# Substitutions in a minibinder against an SRPBCC family protein

The target is an SRPBCC family protein from Actinomycetes.

Target sequence: MSEQDYTTTIRVPATPSDVSAAVADVRGWWGTDVQGATSRVGDVFDYDVDGIHHSRIRVEEAVPGERVVWRVLENHLAFVQDQSEWVDTTIRFDLAPVDGGTELTFTHVGLVPSYECYDVCFDAWGFYIRTSLDELIRTGVGRPHRSGENGPREEDVRAMLAQ

Starting binder sequence: MSASEAIRLAERLIRERVRRRRRRREDDEEARRLVRRELRKYLKILYIYMIGGRDPAFRFARRQ

Predicted structure:
């Protein structure tokens, strides 16, 4: 039995080459605190959300205007028990020219609905690909995670725990 | 507050809740397990909150 890997598709009014360049600008759409180079085959980078999520990723393919492929080397999600769910999975950005622009298909190969992290990752990728990356391409400004932004107030913490 | 501060506050409040429950004769090992379980639930909520906060575009993207 196979489950469907997480996937989503966006269409943007930019050339395939410009789209692949935007994908490589990981700090522009996913996280401002990303450490390491993010654009060439063999580059290794680290994504971090305040210690709650950390991922170490290697760029496996980077073909301008065609595709970008990442391999997840290490991963930590503080809210799940099984820390292996992302490890050795593949993240793909596949580009195709269409009328008026480029169609980008994002696929996280190995991220499937039966995984403990799936519903949260579905929401996160939905935001970062369909909103943040899309806006980076269209306007030059995305919505990457920024340390210290949009943190809860103390009363929100207490309310969340009181349930 | 920062995410780190929120996590520390949440952990403290969870430990206090579990400590009050411990006065009802639960062992130390179960108390630690309960704290970890509750903290994991909180961290999931916090992570989702931080992805886009209450951004309308985030809600729309999720439904797509």
């Amino acid at each position: 039995m196979s489950e469907q890997d997480y996937t989503t598709t966006i269409r943007v009014p930019a050339t395939p080459s410009d789209v692949s360049a935007a994908v490589a600008d990981v700090r522009g759409w996913w996280g401002t605190d990303v450490q390491g180079a993010t654009s060439r085959v063999g580059d290794v980078f680290d994504y971090d959300v305040d210690g709650i999520h950390h991922s170490r990723i290697r760029v496996e393919e980077a073909v301008p205007g065609e595709r970008v492929v990442w391999r997840v080397l290490e991963n930590h999600l503080a809210f799940v028990q099984d820390q292996s769910e992302w490890v050795d999975t593949t993240i793909r950005f596949d580009l195709a020219p269409v009328d008026g622009g480029t169609e980008l298909t994002f696929t996280h190969v190995g991220l499937v609905p039966s995984y403990e992290c799936y519903d949260v990752c579905f929401d996160a990728w939905g935001f970062y690909i369909r909103t943040s990356l899309d806006e980076l391409i269209r306007t030059g400004v995305g919505r990457p995670h920024r340390s210290g932004e949009n943190g809860p107030r103390e009363e929100d913490v207490r309310a969340m725990l009181a349930q | 507050m920062s995410a780190s501060e929120a996590i520390r506050l949440a952990e403290r409040l969870i430990r206090e809740r579990v400590r009050r429950r411990r006065r009802r004769r639960e062992d130390d090992e179960e108390a630690r397990r309960l704290v970890r379980r509750e903290l994991r639930k909180y961290l999931k909520i916090l992570y989702i909150y931080m992805i886009g906060g209450r951004d309308p575009a985030f809600r729309f993207a999720r439904r797509q």

All structures and binding outcomes described here are computed predictions, and none has been measured in an assay.

## Helices 1 and 2 and the C-terminus

Round 1 makes the substitution I51→G in binder helix 2, where the isoleucine rests against target A124, F127 and Y128. The prediction is that this may render the binder far less potent at binding the target than the starting design, which remains the current lead. The variant cannot be placed on the target with confidence. Glycine probably leaves this hydrophobic patch uncovered, and its flexibility may also weaken the helix.

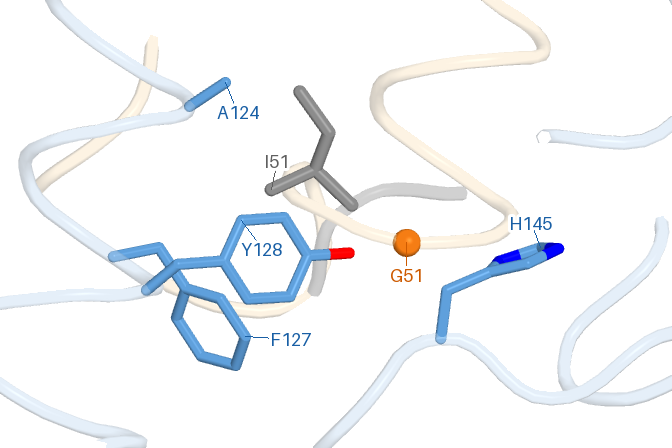
I51→G, with the variant laid onto the earlier pose, showing the old side chain in gray, the new residue in orange and target A124, F127, Y128 and H145 in blue. Only one of the repeated predictions is pictured each time, with dashes for its possible hydrogen bonds; the text counts only contacts that most of the models share.

Round 2 tests A6→G in binder helix 1, where the alanine methyl group meets target P152. Following the substitution, the complex shows essentially unchanged predicted binding, and A6 is retained. G6 only grazes target V157, while binder I45 gains a contact with target Q163. The methyl group seems to contribute little.

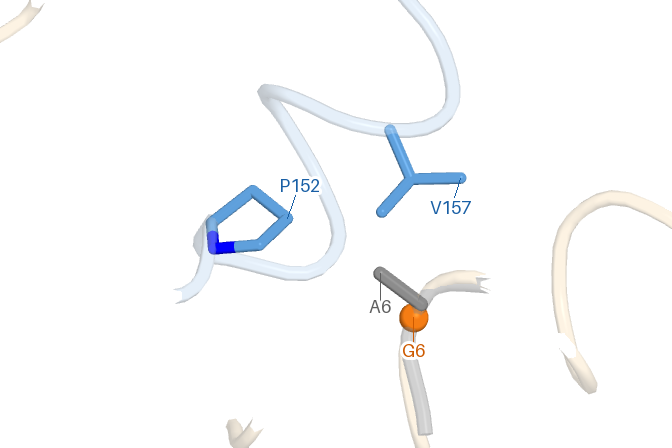
A6→G, with target P152 and V157.

Round 3 introduces Q64→A at the binder's C-terminus, where the glutamine only brushes target R130. Taken on its own, the substitution appears binding-neutral in the prediction and is not carried forward. A64 has no persistent contact with the target, as might be expected of a loose chain end.

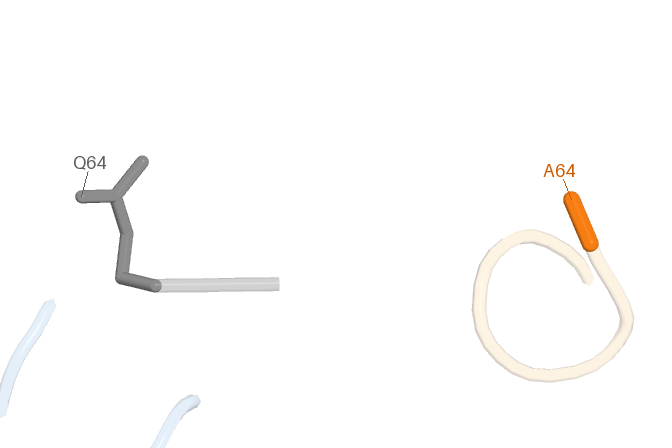
Q64→A, with the old binder laid onto the new pose and no target residue near enough to be drawn.

Round 4 combines I51→D and Q64→Y, replacing the binder residue that covers target A124, F127 and Y128 and the one that skims target R130. The pair may render the binder far less potent than the current lead in predicted binding, and neither is kept. No reliable bound arrangement emerges. The two effects cannot be separated, but the aspartate is the likelier cause, since burying a charge against a hydrophobic patch is costly and position 64 lies at the periphery.

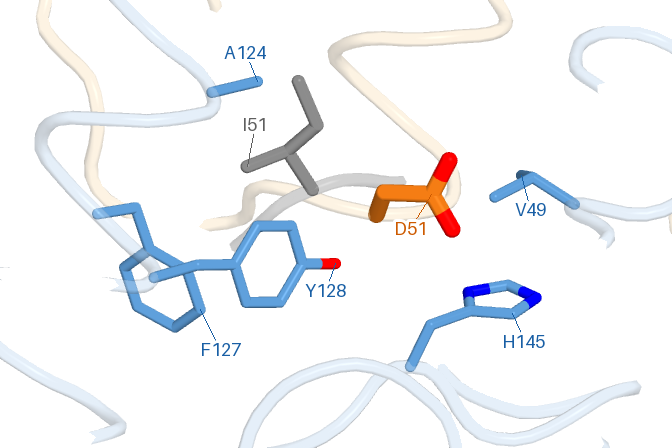
I51→D, with the variant laid onto the earlier pose beside target V49, A124, F127, Y128 and H145.

Round 5 makes R12→L in binder helix 1, where the arginine lies near another positive charge, target R158. Following this change, the modelled complex binds about as well as before, and R12 stays. L12 removes the like-charge pairing but finds no stable partner on the target. Any repulsion between the arginines is probably weak, perhaps because water screens it.

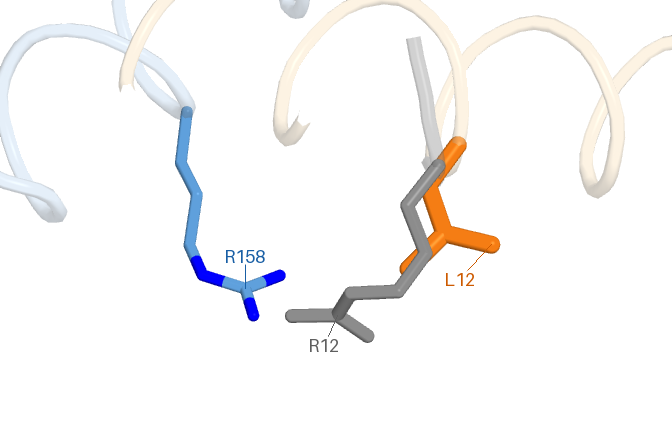
R12→L, with target R158.

## Helix 2 and the N-terminal segment

Round 6 places Y49→W in binder helix 2, where the tyrosine lies against target P152 and M160. On its own, this substitution appears to favor predicted binding, and the variant becomes the current lead. W49 keeps both contacts and extends to target N150 and G151. Elsewhere, binder R40 reaches target V80, and binder L43 reaches target F79. The larger indole ring plausibly covers more of the target loop while preserving the nonpolar packing against proline and methionine.

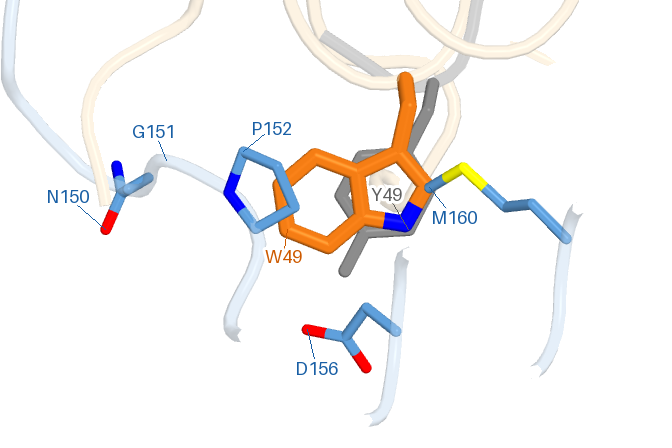
Y49→W, with target N150, G151, P152, D156 and M160.

Round 7 tests M1→K at the binder's N-terminus. The methionine contacts target P152 and E154 and shares a backbone hydrogen bond with P152. Lysine is predicted to leave the binder about as potent as the current lead, so M1 is retained. K1 still touches E154 but no longer packs against P152, and its backbone bond moves to target G151. Binder M50 gains target H145, while binder L43 loses target F79. A backbone bond needs no particular side chain, which may explain the tolerance, and a positive charge near E154 brings no evident benefit.

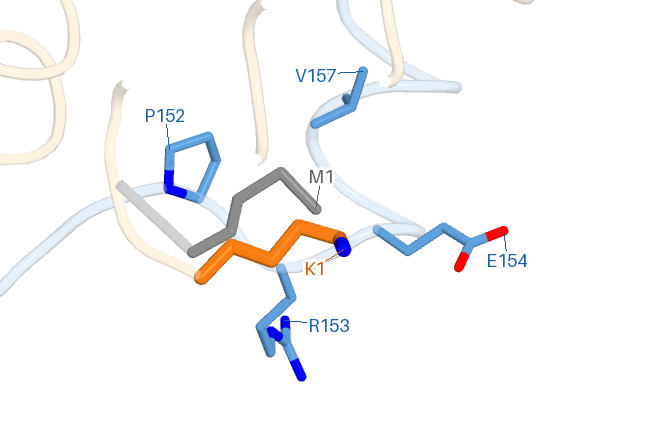
M1→K, with target P152, R153, E154 and V157.

Round 8 pairs Y42→F with I51→T in binder helix 2. In the current lead, Y42 sits against target V157, M160 and L161, while I51 contacts target V49, A124 and Y128 and hydrogen-bonds to Y128 through its backbone. Following the two substitutions, the complex shows improved predicted binding, and both are carried forward.

F42 keeps the tyrosine's partners, and T51 touches target V49 and Y128. Binder M50 gains target H145, whereas binder R40 loses target V80 and binder L43 loses target A78 and F79. Shedding a hydroxyl may suit the nonpolar surroundings of position 42, and threonine keeps an uncharged, branched side chain at position 51. Neither substitution is tested alone, so the gain belongs to the pair.

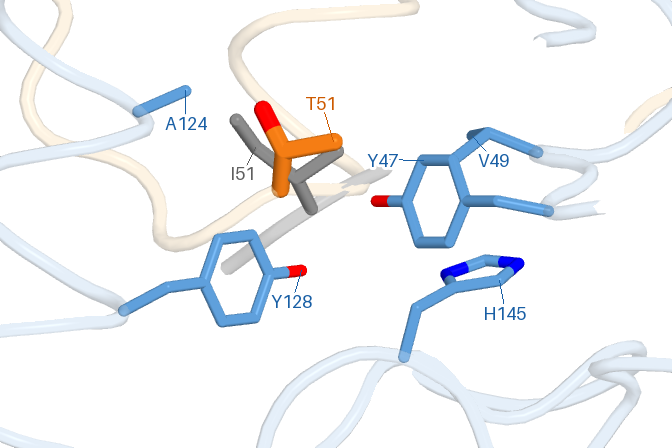
I51→T, with target Y47, V49, A124, Y128 and H145.

Round 9 introduces M1→F, replacing the binder methionine that lies along target P152 and E154. Taken alone, the substitution appears to disfavor modelled binding and is dropped. F1 preserves the backbone bond to P152 and the contact with E154 but loses the packing against P152, while binder R54 gains a hydrogen bond to target N150. Lysine gives up the same packing without penalty, so that loss does not explain the result. A rigid ring may simply fit here less easily than a flexible chain.

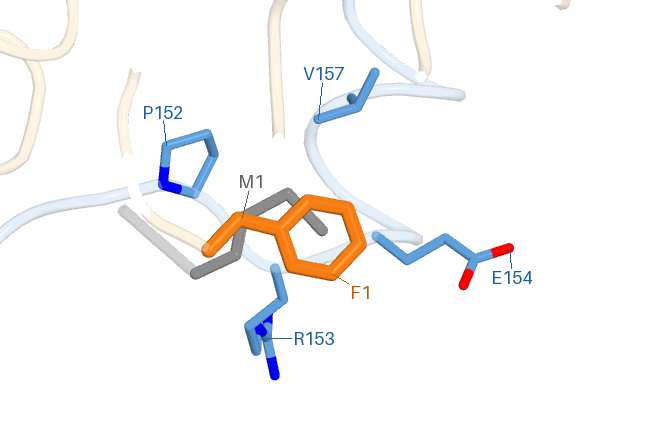
M1→F, with target P152, R153, E154 and V157.

Round 10 combines R40→Y and L46→T in binder helix 2. R40 contacts target F79 and Q81, with a hydrogen bond to the latter, and L46 spans target I52 and P152. Together, the substitutions may render the binder far less potent in predicted binding, and the current lead stands.

Y40 touches target F79 and V80 but gives up Q81, and T46 reaches only target I52. Binder M1 also loses its packing against P152, although binder L43 regains target A78. The lost hydrogen bond, thinner coverage of P152 and threonine's low helix propensity could each contribute, and their shares are unresolved.

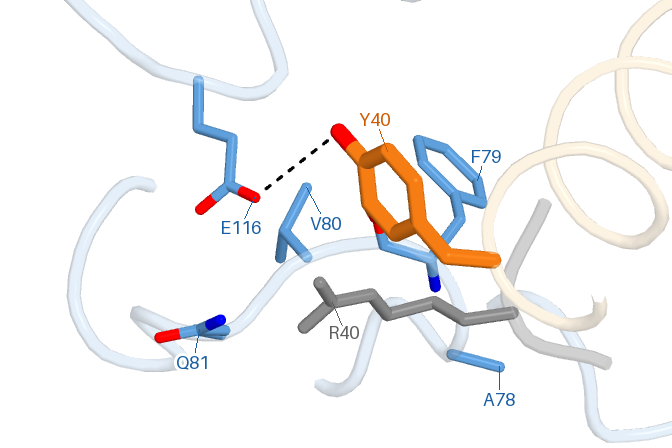
R40→Y, with target A78, F79, V80, Q81 and E116.

Round 11 makes T51→N, at the binder threonine that touches target V49 and Y128. Following the substitution, computed binding is about unchanged, and T51 is kept. N51 retains those contacts and hydrogen-bonds to target Y47 and Y128. Binder M1 adds contacts with target R153 and V157, and binder L43 with target A78. The new hydrogen bonds may only repay the cost of stripping water from the amide. Position 51 thus seems to accept polarity, provided the side chain is uncharged.

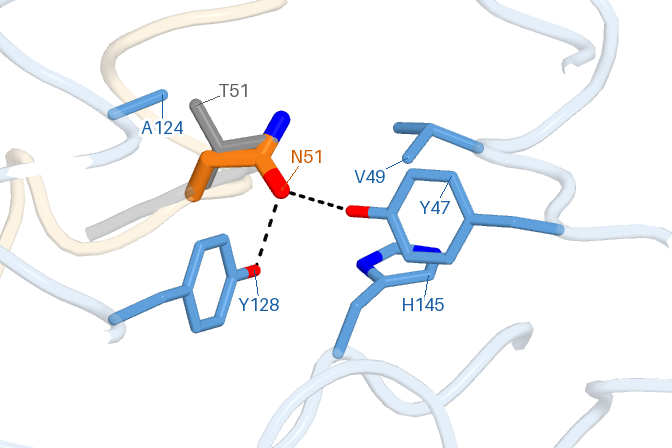
T51→N, with target Y47, V49, A124, Y128 and H145.

Round 12 tests A6→F in binder helix 1, where the alanine abuts target P152. By itself, the substitution appears to disfavor predicted binding and is not adopted. F6 touches target P152 and V157, and binder R54 reaches target N150, but binder M1 no longer packs against P152. Since glycine is tolerated here, the likely problem is bulk, with the ring crowding the neighboring methionine.

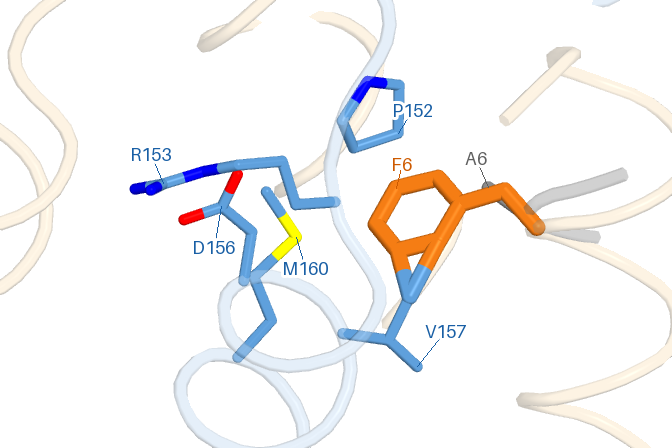
A6→F, with target P152, R153, D156, V157 and M160.

Round 13 introduces L43→W in binder helix 2, where the leucine leans on target I52. In the prediction, this may render the binder less potent than the current lead, so L43 stays. W43 contacts target A78 instead of I52. Binder M1 gains target R153 and V157, while binder R17 loses its hydrogen bond to the backbone of target L161. These distant changes suggest that accommodating the indole shifts the binder on the target.

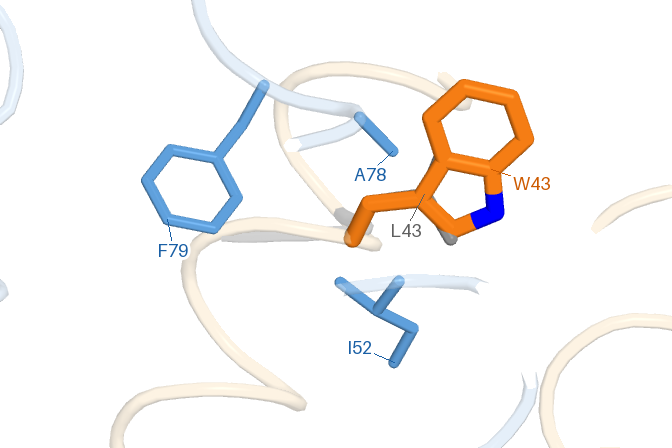
L43→W, with target I52, A78 and F79.

## Contacts along the target helices

Round 14 makes F58→M in binder helix 3. The phenylalanine lies against target D123 and F127 in the starting design but has no consistent target contact in the current lead. Taken on its own, the substitution appears to favor computed binding and is carried forward.

M58 settles against target A159, M160 and Q163. Binder L43 gains target A78, binder M50 gains target G151, and binder T51 exchanges target V49 for A124. The flexible methionine probably conforms to the end of the target's C-terminal helix, putting an idle position to use.

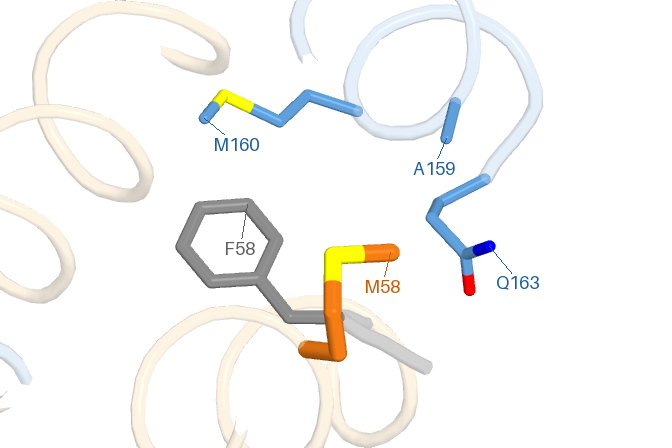
F58→M, with target A159, M160 and Q163.

Round 15 tests I48→L in binder helix 2, where the isoleucine touches target V120. The change is expected to leave the binder about as potent as the current lead, and I48 is retained. L48 keeps V120 and extends to target D123 and A124, while binder K44 gains a hydrogen bond to the backbone of target E116. The two isomers probably cover V120 similarly, with the added contacts bringing little net benefit.

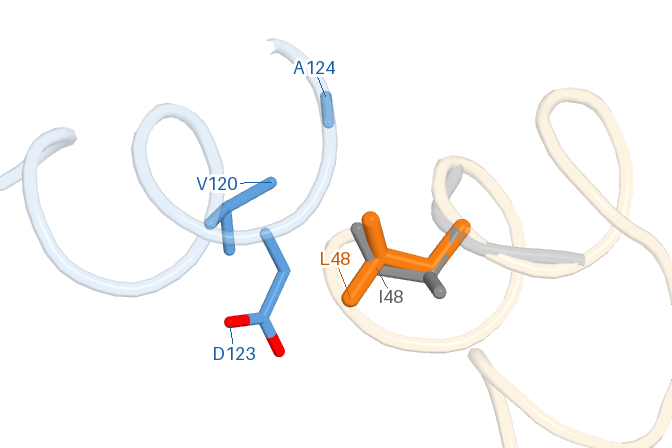
I48→L, with target V120, D123 and A124.

Round 16 combines M1→L at the binder's N-terminus with R17→Q in helix 1. M1 contacts target P152 and E154, and R17 hydrogen-bonds to the backbone of target L161. The pair may leave the binder's predicted potency level with that of the current lead, and neither is adopted. L1 keeps the methionine's contacts, including the backbone bond to P152, and adds target R153. Q17 makes no lasting contact. Either the bond from R17 matters little or the leucine offsets its loss.

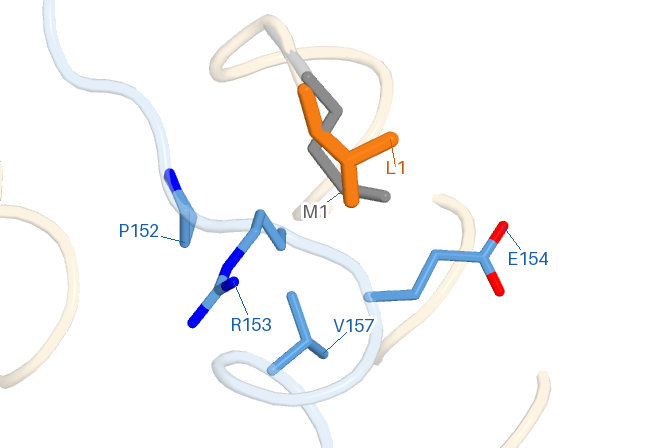
M1→L, with target P152, R153, E154 and V157.

## The whole interface

The best design overall is the lead from round 14, carrying Y42→F, Y49→W, I51→T and F58→M. It is predicted to bind far better than the starting design, and its interface is modelled with confidence.

Final binder sequence: MSASEAIRLAERLIRERVRRRRRRREDDEEARRLVRRELRKFLKILYIWMTGGRDPAMRFARRQ

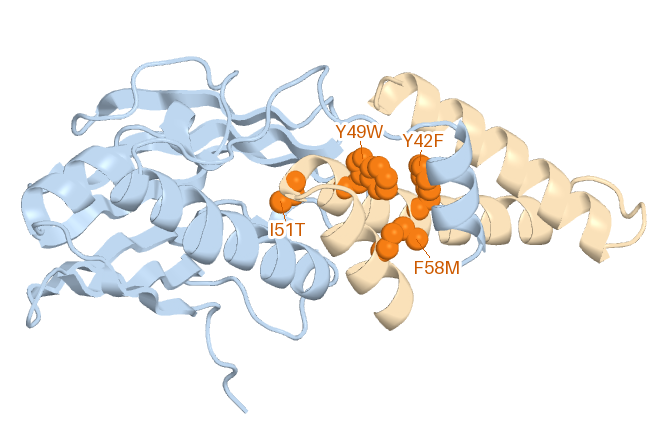
The final complex, with the target in pale blue, the binder in pale orange and the side chains that differ from the start as orange spheres.

The predictions favor a binder that lays nonpolar side chains over the target's P152 loop and the helix that follows it. Tryptophan suits binder position 49, where it covers target P152, D156 and M160 and hydrogen-bonds to the backbone of N150. Methionine suits binder position 58, beside target A159, M160 and Q163. Binder F42 faces target V157, M160 and L161, and binder L46 bridges target I52 and P152, although the evidence for each comes from paired substitutions. Binder L9, L13 and I14 complete this nonpolar face from helix 1.

Across the rest of the site, binder position 51 favors an uncharged side chain of moderate size against target Y128, with threonine and asparagine faring alike. Binder position 48 accepts isoleucine or leucine against target V120. Binder Y47 lies among target V49, I52, F79 and V120 and hydrogen-bonds to target H53, while binder K44, R54 and R63 form salt bridges with target D119, D156 and D123, respectively. The tyrosine and these charged residues are never varied, so their value is inferred from the structure alone.

The predictions disfavor glycine and probably aspartate at binder position 51, phenylalanine at positions 1 and 6, tryptophan at position 43, and the combination of R40→Y with L46→T. Leucine at position 12 and alanine at position 64 make little difference. Extra contacts do not reliably improve predicted binding, and they seem most useful where they extend coverage around target P152 and M160 without displacing a neighbor.